# Designing a minibinder against a RelE/ParE family toxin

The target is a type II toxin-antitoxin system RelE/ParE family toxin from Comamonadaceae.

Target sequence: MPCHVTWRPHALEQLAELVERIAAHDFAAARRLHDDLWQAPDPLTKDPMVVHKPSPFVEGQREIVVRPAYIVLYELDEVTKTATVTAVYHARQQRP

Starting binder sequence: MTIKELMKKYLKENFGLEFDFSKYSFDSEDKIWDTLEAVFEFLKEKGISEEEGQAFFKEILKKLVKILA

All structures and binding effects described here are computed predictions, not experimental measurements.

## Candidate 1: D30E

D30, in the binder's second helix, forms a salt bridge and a backbone hydrogen bond with target R31. Lengthening it to glutamate leaves predicted binding about the same. E30 keeps the hydrogen bond but loses the salt bridge, which suggests that this charge pair is dispensable. The starting design remains the current lead.

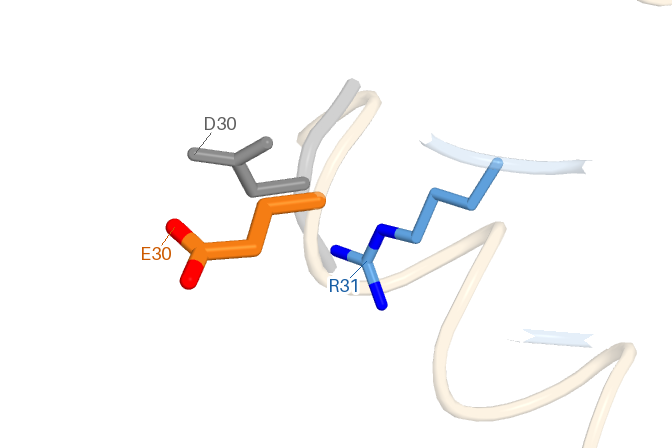
D30E beside target R31, with the old side chain in gray, the new one in orange and the target in blue. Only one of the repeated predictions is pictured each time, with dashes for its possible hydrogen bonds; some don't hold up in repeat predictions, and the text doesn't count them.

## Candidate 2: E37W

Binder E37, in the same helix, lies against target F27. With tryptophan here, the candidate is predicted to bind worse and is dropped. Its placement on the target is uncertain, so no new contacts can be assigned. The rigid ring system may be too bulky for a spot that accommodates a flexible chain.

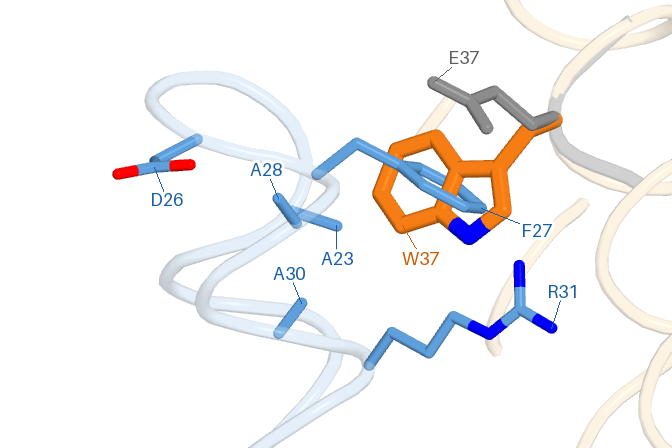
E37W laid onto the earlier design's pose, near target F27, A30 and R31.

## Candidate 3: E50L

In the binder's third helix, E50 touches target A24 and hydrogen-bonds to target H25. Leucine makes little difference to predicted binding and is not kept. L50 still meets A24, but the hydrogen bond goes, as does binder F40's contact with target F27. A polar group appears to be optional here.

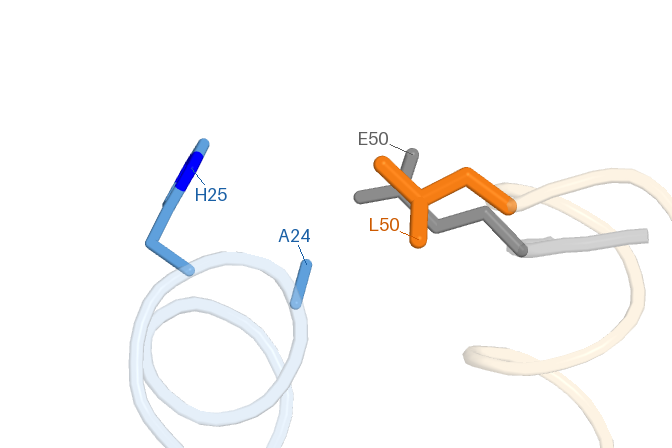
E50L next to target A24 and H25.

## Candidate 4: V65Y

Near the end of the third helix, binder V65 contacts target L12 and W38. The tyrosine candidate is predicted to bind better and becomes the current lead.

Y65 retains those partners, extends to target L15, A16 and H34, and hydrogen-bonds to H34. Elsewhere, binder E29 gains a hydrogen bond to H34 and binder Q54 gains one to the backbone of target R21, while binder L61 loses touch with H34. The gain could come from wider coverage or from a polar partner for the histidine, since valine's side chain cannot form hydrogen bonds.

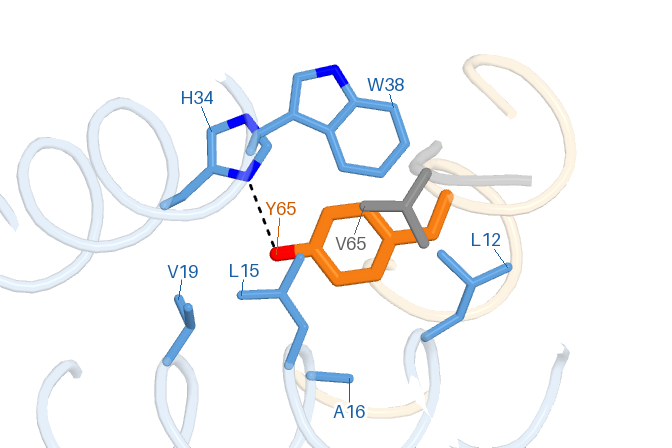
V65Y among target L12, L15, A16, V19, H34 and W38.

## Candidate 5: A55K

Binder A55 sits in the third helix and makes no consistent contact with the target. Predicted binding is essentially unchanged with lysine, so alanine stays. K55 finds no lasting partner either, which probably explains why the added charge has so little effect.

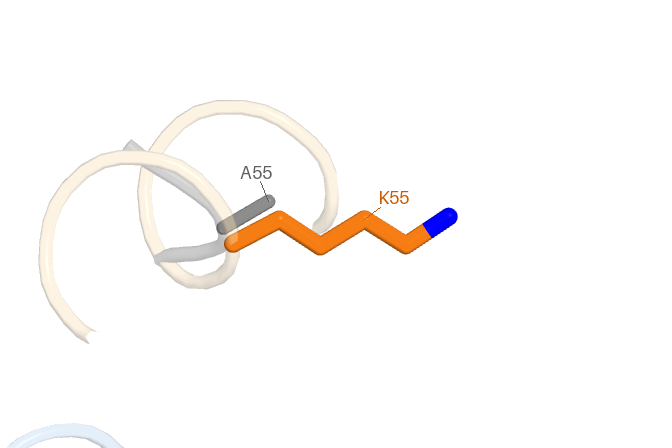
A55K, with no target residue close enough to be drawn.

## Candidate 6: W33Q

From the second helix, binder W33 rests against target F27, R31 and H34. Glutamine is predicted to bind far worse and is discarded. The complex can no longer be modelled reliably. A likely cause is the loss of a broad aromatic face that can lie against both the target's rings and the long arginine side chain.

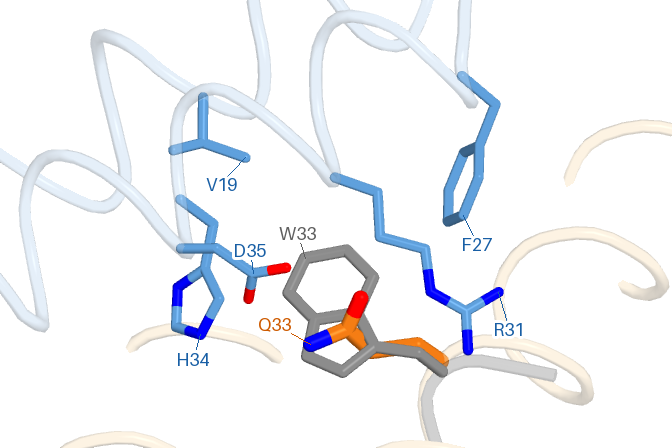
W33Q near target V19, F27, R31, H34 and D35.

## Candidate 7: W33N

Asparagine now replaces the binder tryptophan that contacts target F27, R31 and H34. This candidate, too, is predicted to bind far worse, and W33 stays. Again no dependable binding arrangement emerges. Amides of different lengths fare alike, suggesting that this site needs a large, mostly nonpolar surface.

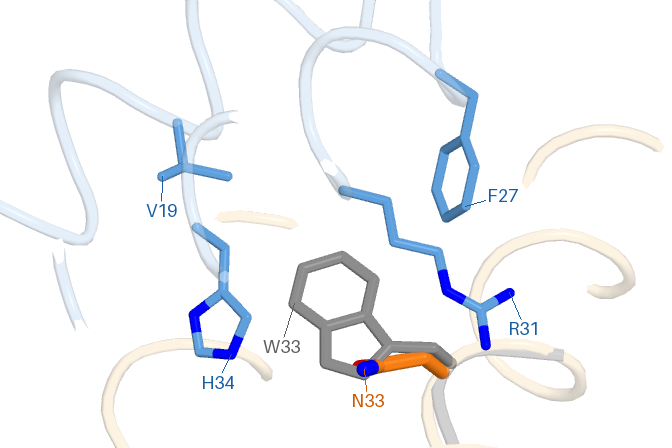
W33N laid onto the earlier design's pose, near target V19, F27, R31 and H34.

## Candidate 8: E50V

In the current lead, binder E50 contacts target A24 but no longer hydrogen-bonds to target H25. Valine leaves the binding prediction about level and is not adopted. The shorter side chain only grazes A24. Together with the leucine result, this implies that position 50 contributes little.

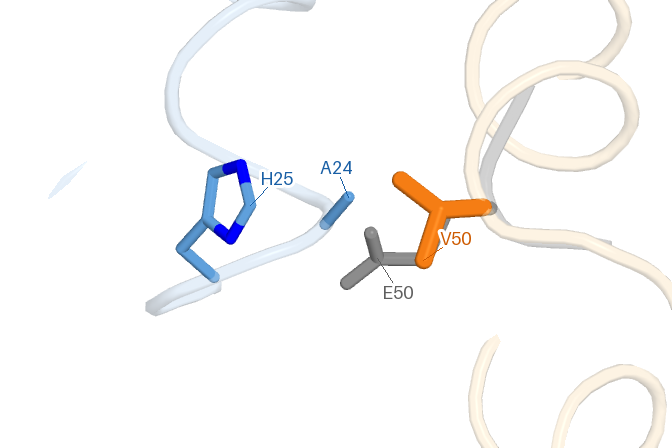
E50V beside target A24 and H25.

## Candidate 9: F40V

Binder F40, in the second helix, covers target A23, A24 and F27. With valine, the candidate is predicted to bind about as well as the current lead, which stands. V40 merely brushes F27, and binder Q54 loses its hydrogen bond to the backbone of target R21. The lost contacts do not explain this tolerance, though they show that an aromatic residue can touch the target without being essential to the prediction.

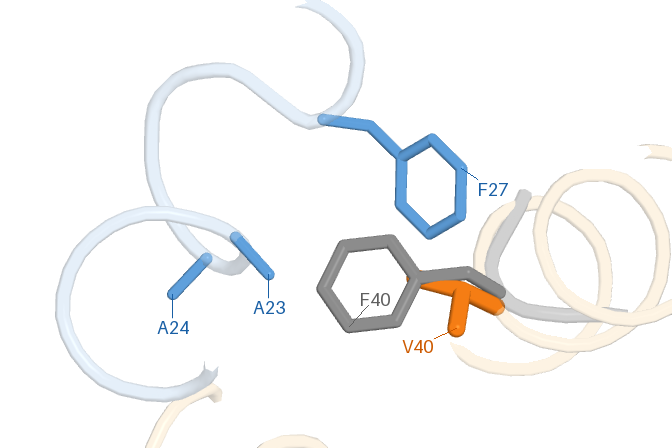
F40V facing target A23, A24 and F27.

## Candidate 10: E37K

This substitution reverses the charge of binder E37, which lies against target F27. Predicted binding hardly moves, and glutamate is retained. K37 still contacts F27, while binder D30 loses its backbone hydrogen bond to target R31 and binder D34 loses its salt bridge to that arginine. Since lysine is tolerated and tryptophan is not, a slender, flexible shape may matter more here than charge.

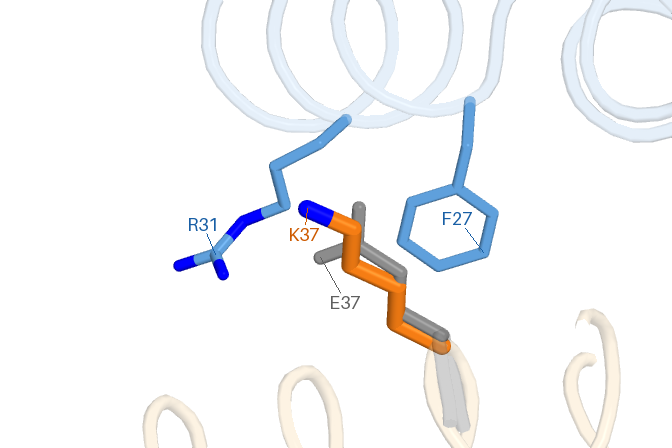
E37K near target F27 and R31.

## Candidate 11: Q54L

Binder Q54, in the third helix, hydrogen-bonds to the backbone of target E20 and R21 and touches target A24. Leucine produces no clear change in predicted binding and is not carried forward. L54 gives up the hydrogen bonds and lies against E20 and A24. Nonpolar contact from a similarly sized side chain may offset the loss.

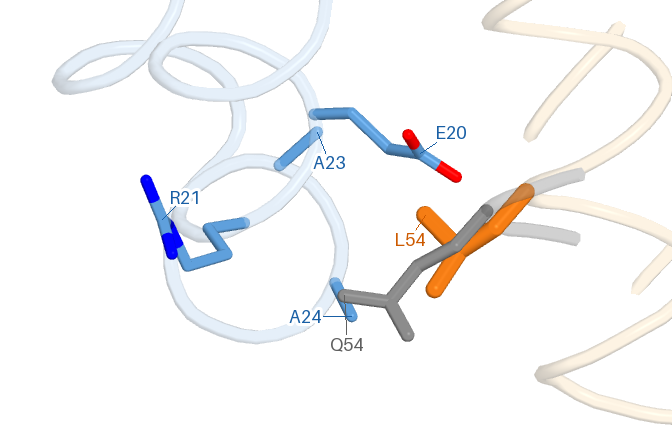
Q54L alongside target E20, R21, A23 and A24.

## Candidate 12: Y65D

Binder Y65 spans target L12, L15, A16, H34 and W38, with a hydrogen bond to H34. Aspartate in its place is predicted to bind better, making this candidate the current lead.

D65 touches only H34 and W38 but preserves the hydrogen bond. Binder K44 gains a hydrogen bond to the backbone of target A24, binder L61 regains H34, and binder K62 meets A16. The hydrogen bonds from binder E29 to H34 and from binder Q54 to target R21 disappear.

Tyrosine and aspartate both pair with H34, so that bond may matter more than coverage. Aspartate's advantage over tyrosine is less clear and may lie in the shifts elsewhere.

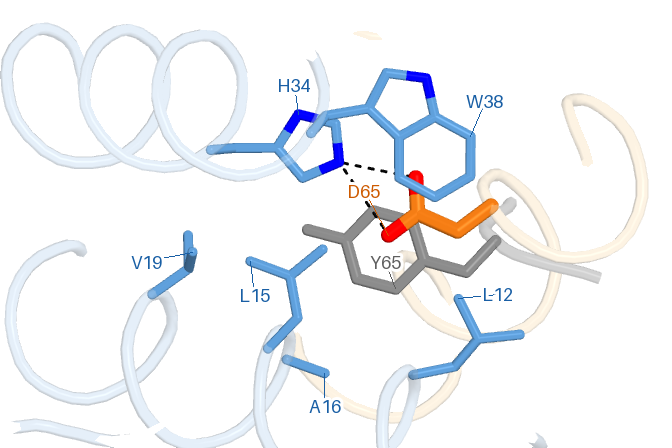
Y65D among target L12, L15, A16, V19, H34 and W38.

## Candidate 13: F57W

In the middle of the third helix, binder F57 sits against target V19, E20, A23 and F27. With tryptophan, the candidate is predicted to bind far worse and is set aside. Its position on the target is too uncertain to give contacts. The larger ring may not fit while the neighboring binder residues stay as they are.

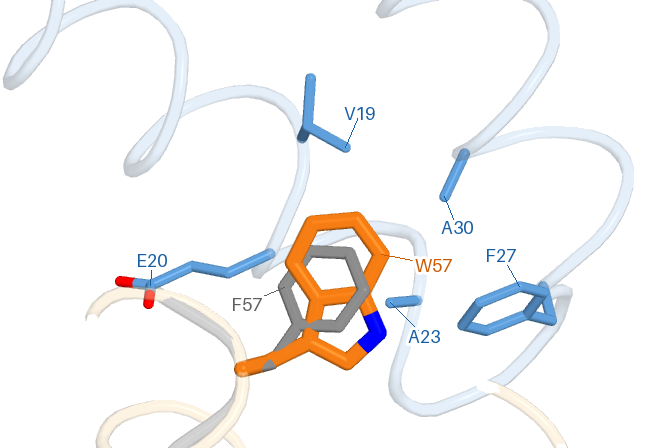
F57W near target V19, E20, A23, F27 and A30.

## Candidate 14: D34Q, F40V, Q54Y and A69W

Binder D34 forms a salt bridge with target R31, and binder F40 covers target A23, A24 and F27. Binder Q54 hydrogen-bonds to the backbone of target E20 and touches A24, while the binder's terminal A69 just reaches target W38. Changed together, they give a candidate predicted to bind far worse, and none of the substitutions is kept.

Q34 and V40 have no persistent target partners. Y54 lies against E20, A23 and A24 without the hydrogen bond, and W69 still only skims W38. Binder K66 picks up target L12, but binder K44 and E50 both lose A24. F40V was tolerated in an earlier lead, but this combined result cannot single out a cause.

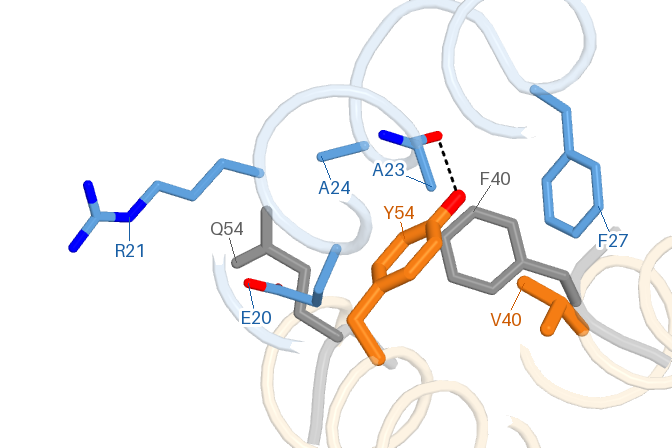
Q54Y and F40V around target E20, R21, A23, A24 and F27.

## Candidate 15: L61F

Binder L61, a helical turn beyond F57, contacts target A16, V19 and H34. Predicted binding is far worse with phenylalanine, so leucine stays. F61 keeps A16 and H34 but loses V19. Among these neighbors, the flat ring may be unable to settle into the space that the branched leucine fills.

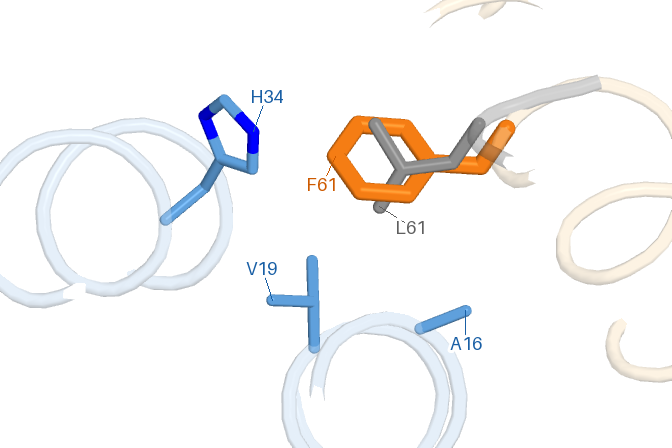
L61F beside target A16, V19 and H34.

## Candidate 16: Q54Y

Tyrosine alone now replaces binder Q54, which hydrogen-bonds to the backbone of target E20 and touches target A24. The candidate is predicted to bind far worse, and the current lead is unchanged.

Y54 contacts E20 and A24 with no hydrogen bond. Leucine lost that bond without penalty in an earlier lead, so the ring's bulk is the likelier problem. This substitution could be enough to account for the result of candidate 14, although the others may have contributed.

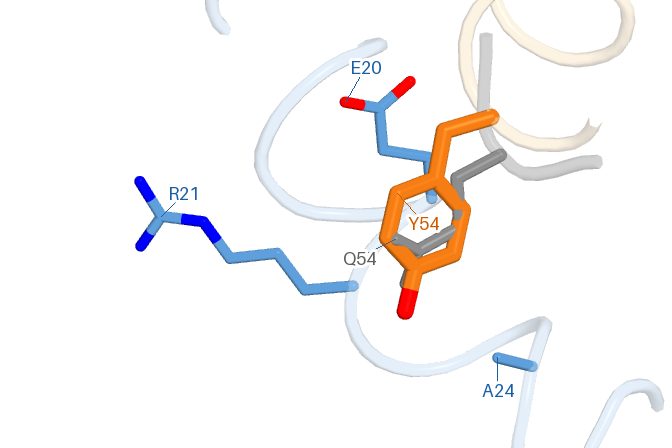
Q54Y next to target E20, R21 and A24.

## Candidate 17: W33F, F57W, L61F and D65Y

Binder W33 contacts target F27, R31 and H34, and binder F57 contacts target V19, E20, A23 and F27. Binder L61 meets target A16, V19 and H34, while binder D65 hydrogen-bonds to H34 and touches target W38. With all four replaced, the candidate is predicted to bind better and becomes the current lead.

F33 keeps the partners that tryptophan had. W57 shifts toward target A23, A24 and F27, and F61 now covers A16, V19, E20, A23 and F27, including the patch that F57 occupied. Y65 again spans target L12, L15, A16, H34 and W38 and hydrogen-bonds to H34.

Elsewhere, binder E29 regains its hydrogen bond to H34, binder E37 forms a salt bridge with R31, and binder F40 trades A23 for target H25. Binder K44 loses its bond to A24, and binder K58 loses target E17.

F57W and L61F were each predicted to bind far worse alone, and aspartate had outperformed tyrosine at position 65. The rings therefore seem to fit as a set, perhaps because the smaller F33 leaves room for the others to rearrange. No single substitution can be given the credit.

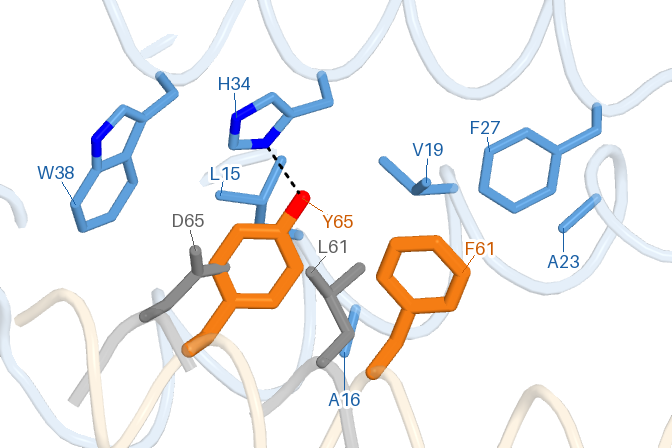
D65Y and L61F against target L15, A16, V19, A23, F27, H34 and W38.

## The final design

Candidate 17 is the best overall. It differs from the starting design by W33F, F57W, L61F and V65Y, has a confidently modelled interface, and is predicted to bind far better than the start.

Final binder sequence: MTIKELMKKYLKENFGLEFDFSKYSFDSEDKIFDTLEAVFEFLKEKGISEEEGQAFWKEIFKKLYKILA

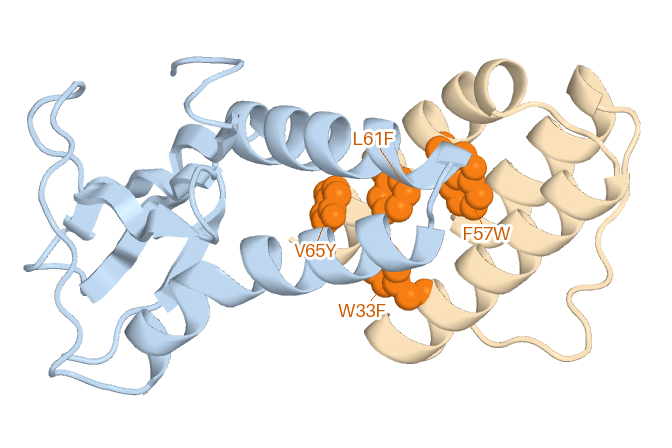
The final complex, with the target in pale blue, the binder in pale orange and the side chains that differ from the start as orange spheres.

## What this target wants from a binder

The predictions favor a largely nonpolar interface carried by binder positions 33, 57, 61 and 65. Position 33 needs an aromatic ring against target F27, R31 and H34, and small amides should be avoided there. Positions 57 and 61 need hydrophobic side chains that together cover target A16, V19, A23 and F27. Phenylalanine with leucine is one favored pair, and tryptophan with phenylalanine is another when accompanied by F33 and Y65. Position 65 favors a hydrogen-bonding partner for target H34, either aspartate or tyrosine depending on its neighbors.

Around this core, the predictions tolerate the substitutions tried at binder positions 30, 50 and 55, and valine alone at 40. Individual salt bridges to target R31 appear dispensable. Position 37 suits a flexible chain and position 54 a medium-sized one, so tryptophan at 37 and tyrosine at 54 are best avoided. Enlarging position 57 or 61 on its own is also disfavored: larger rings are predicted to help only when the neighboring side chains change with them.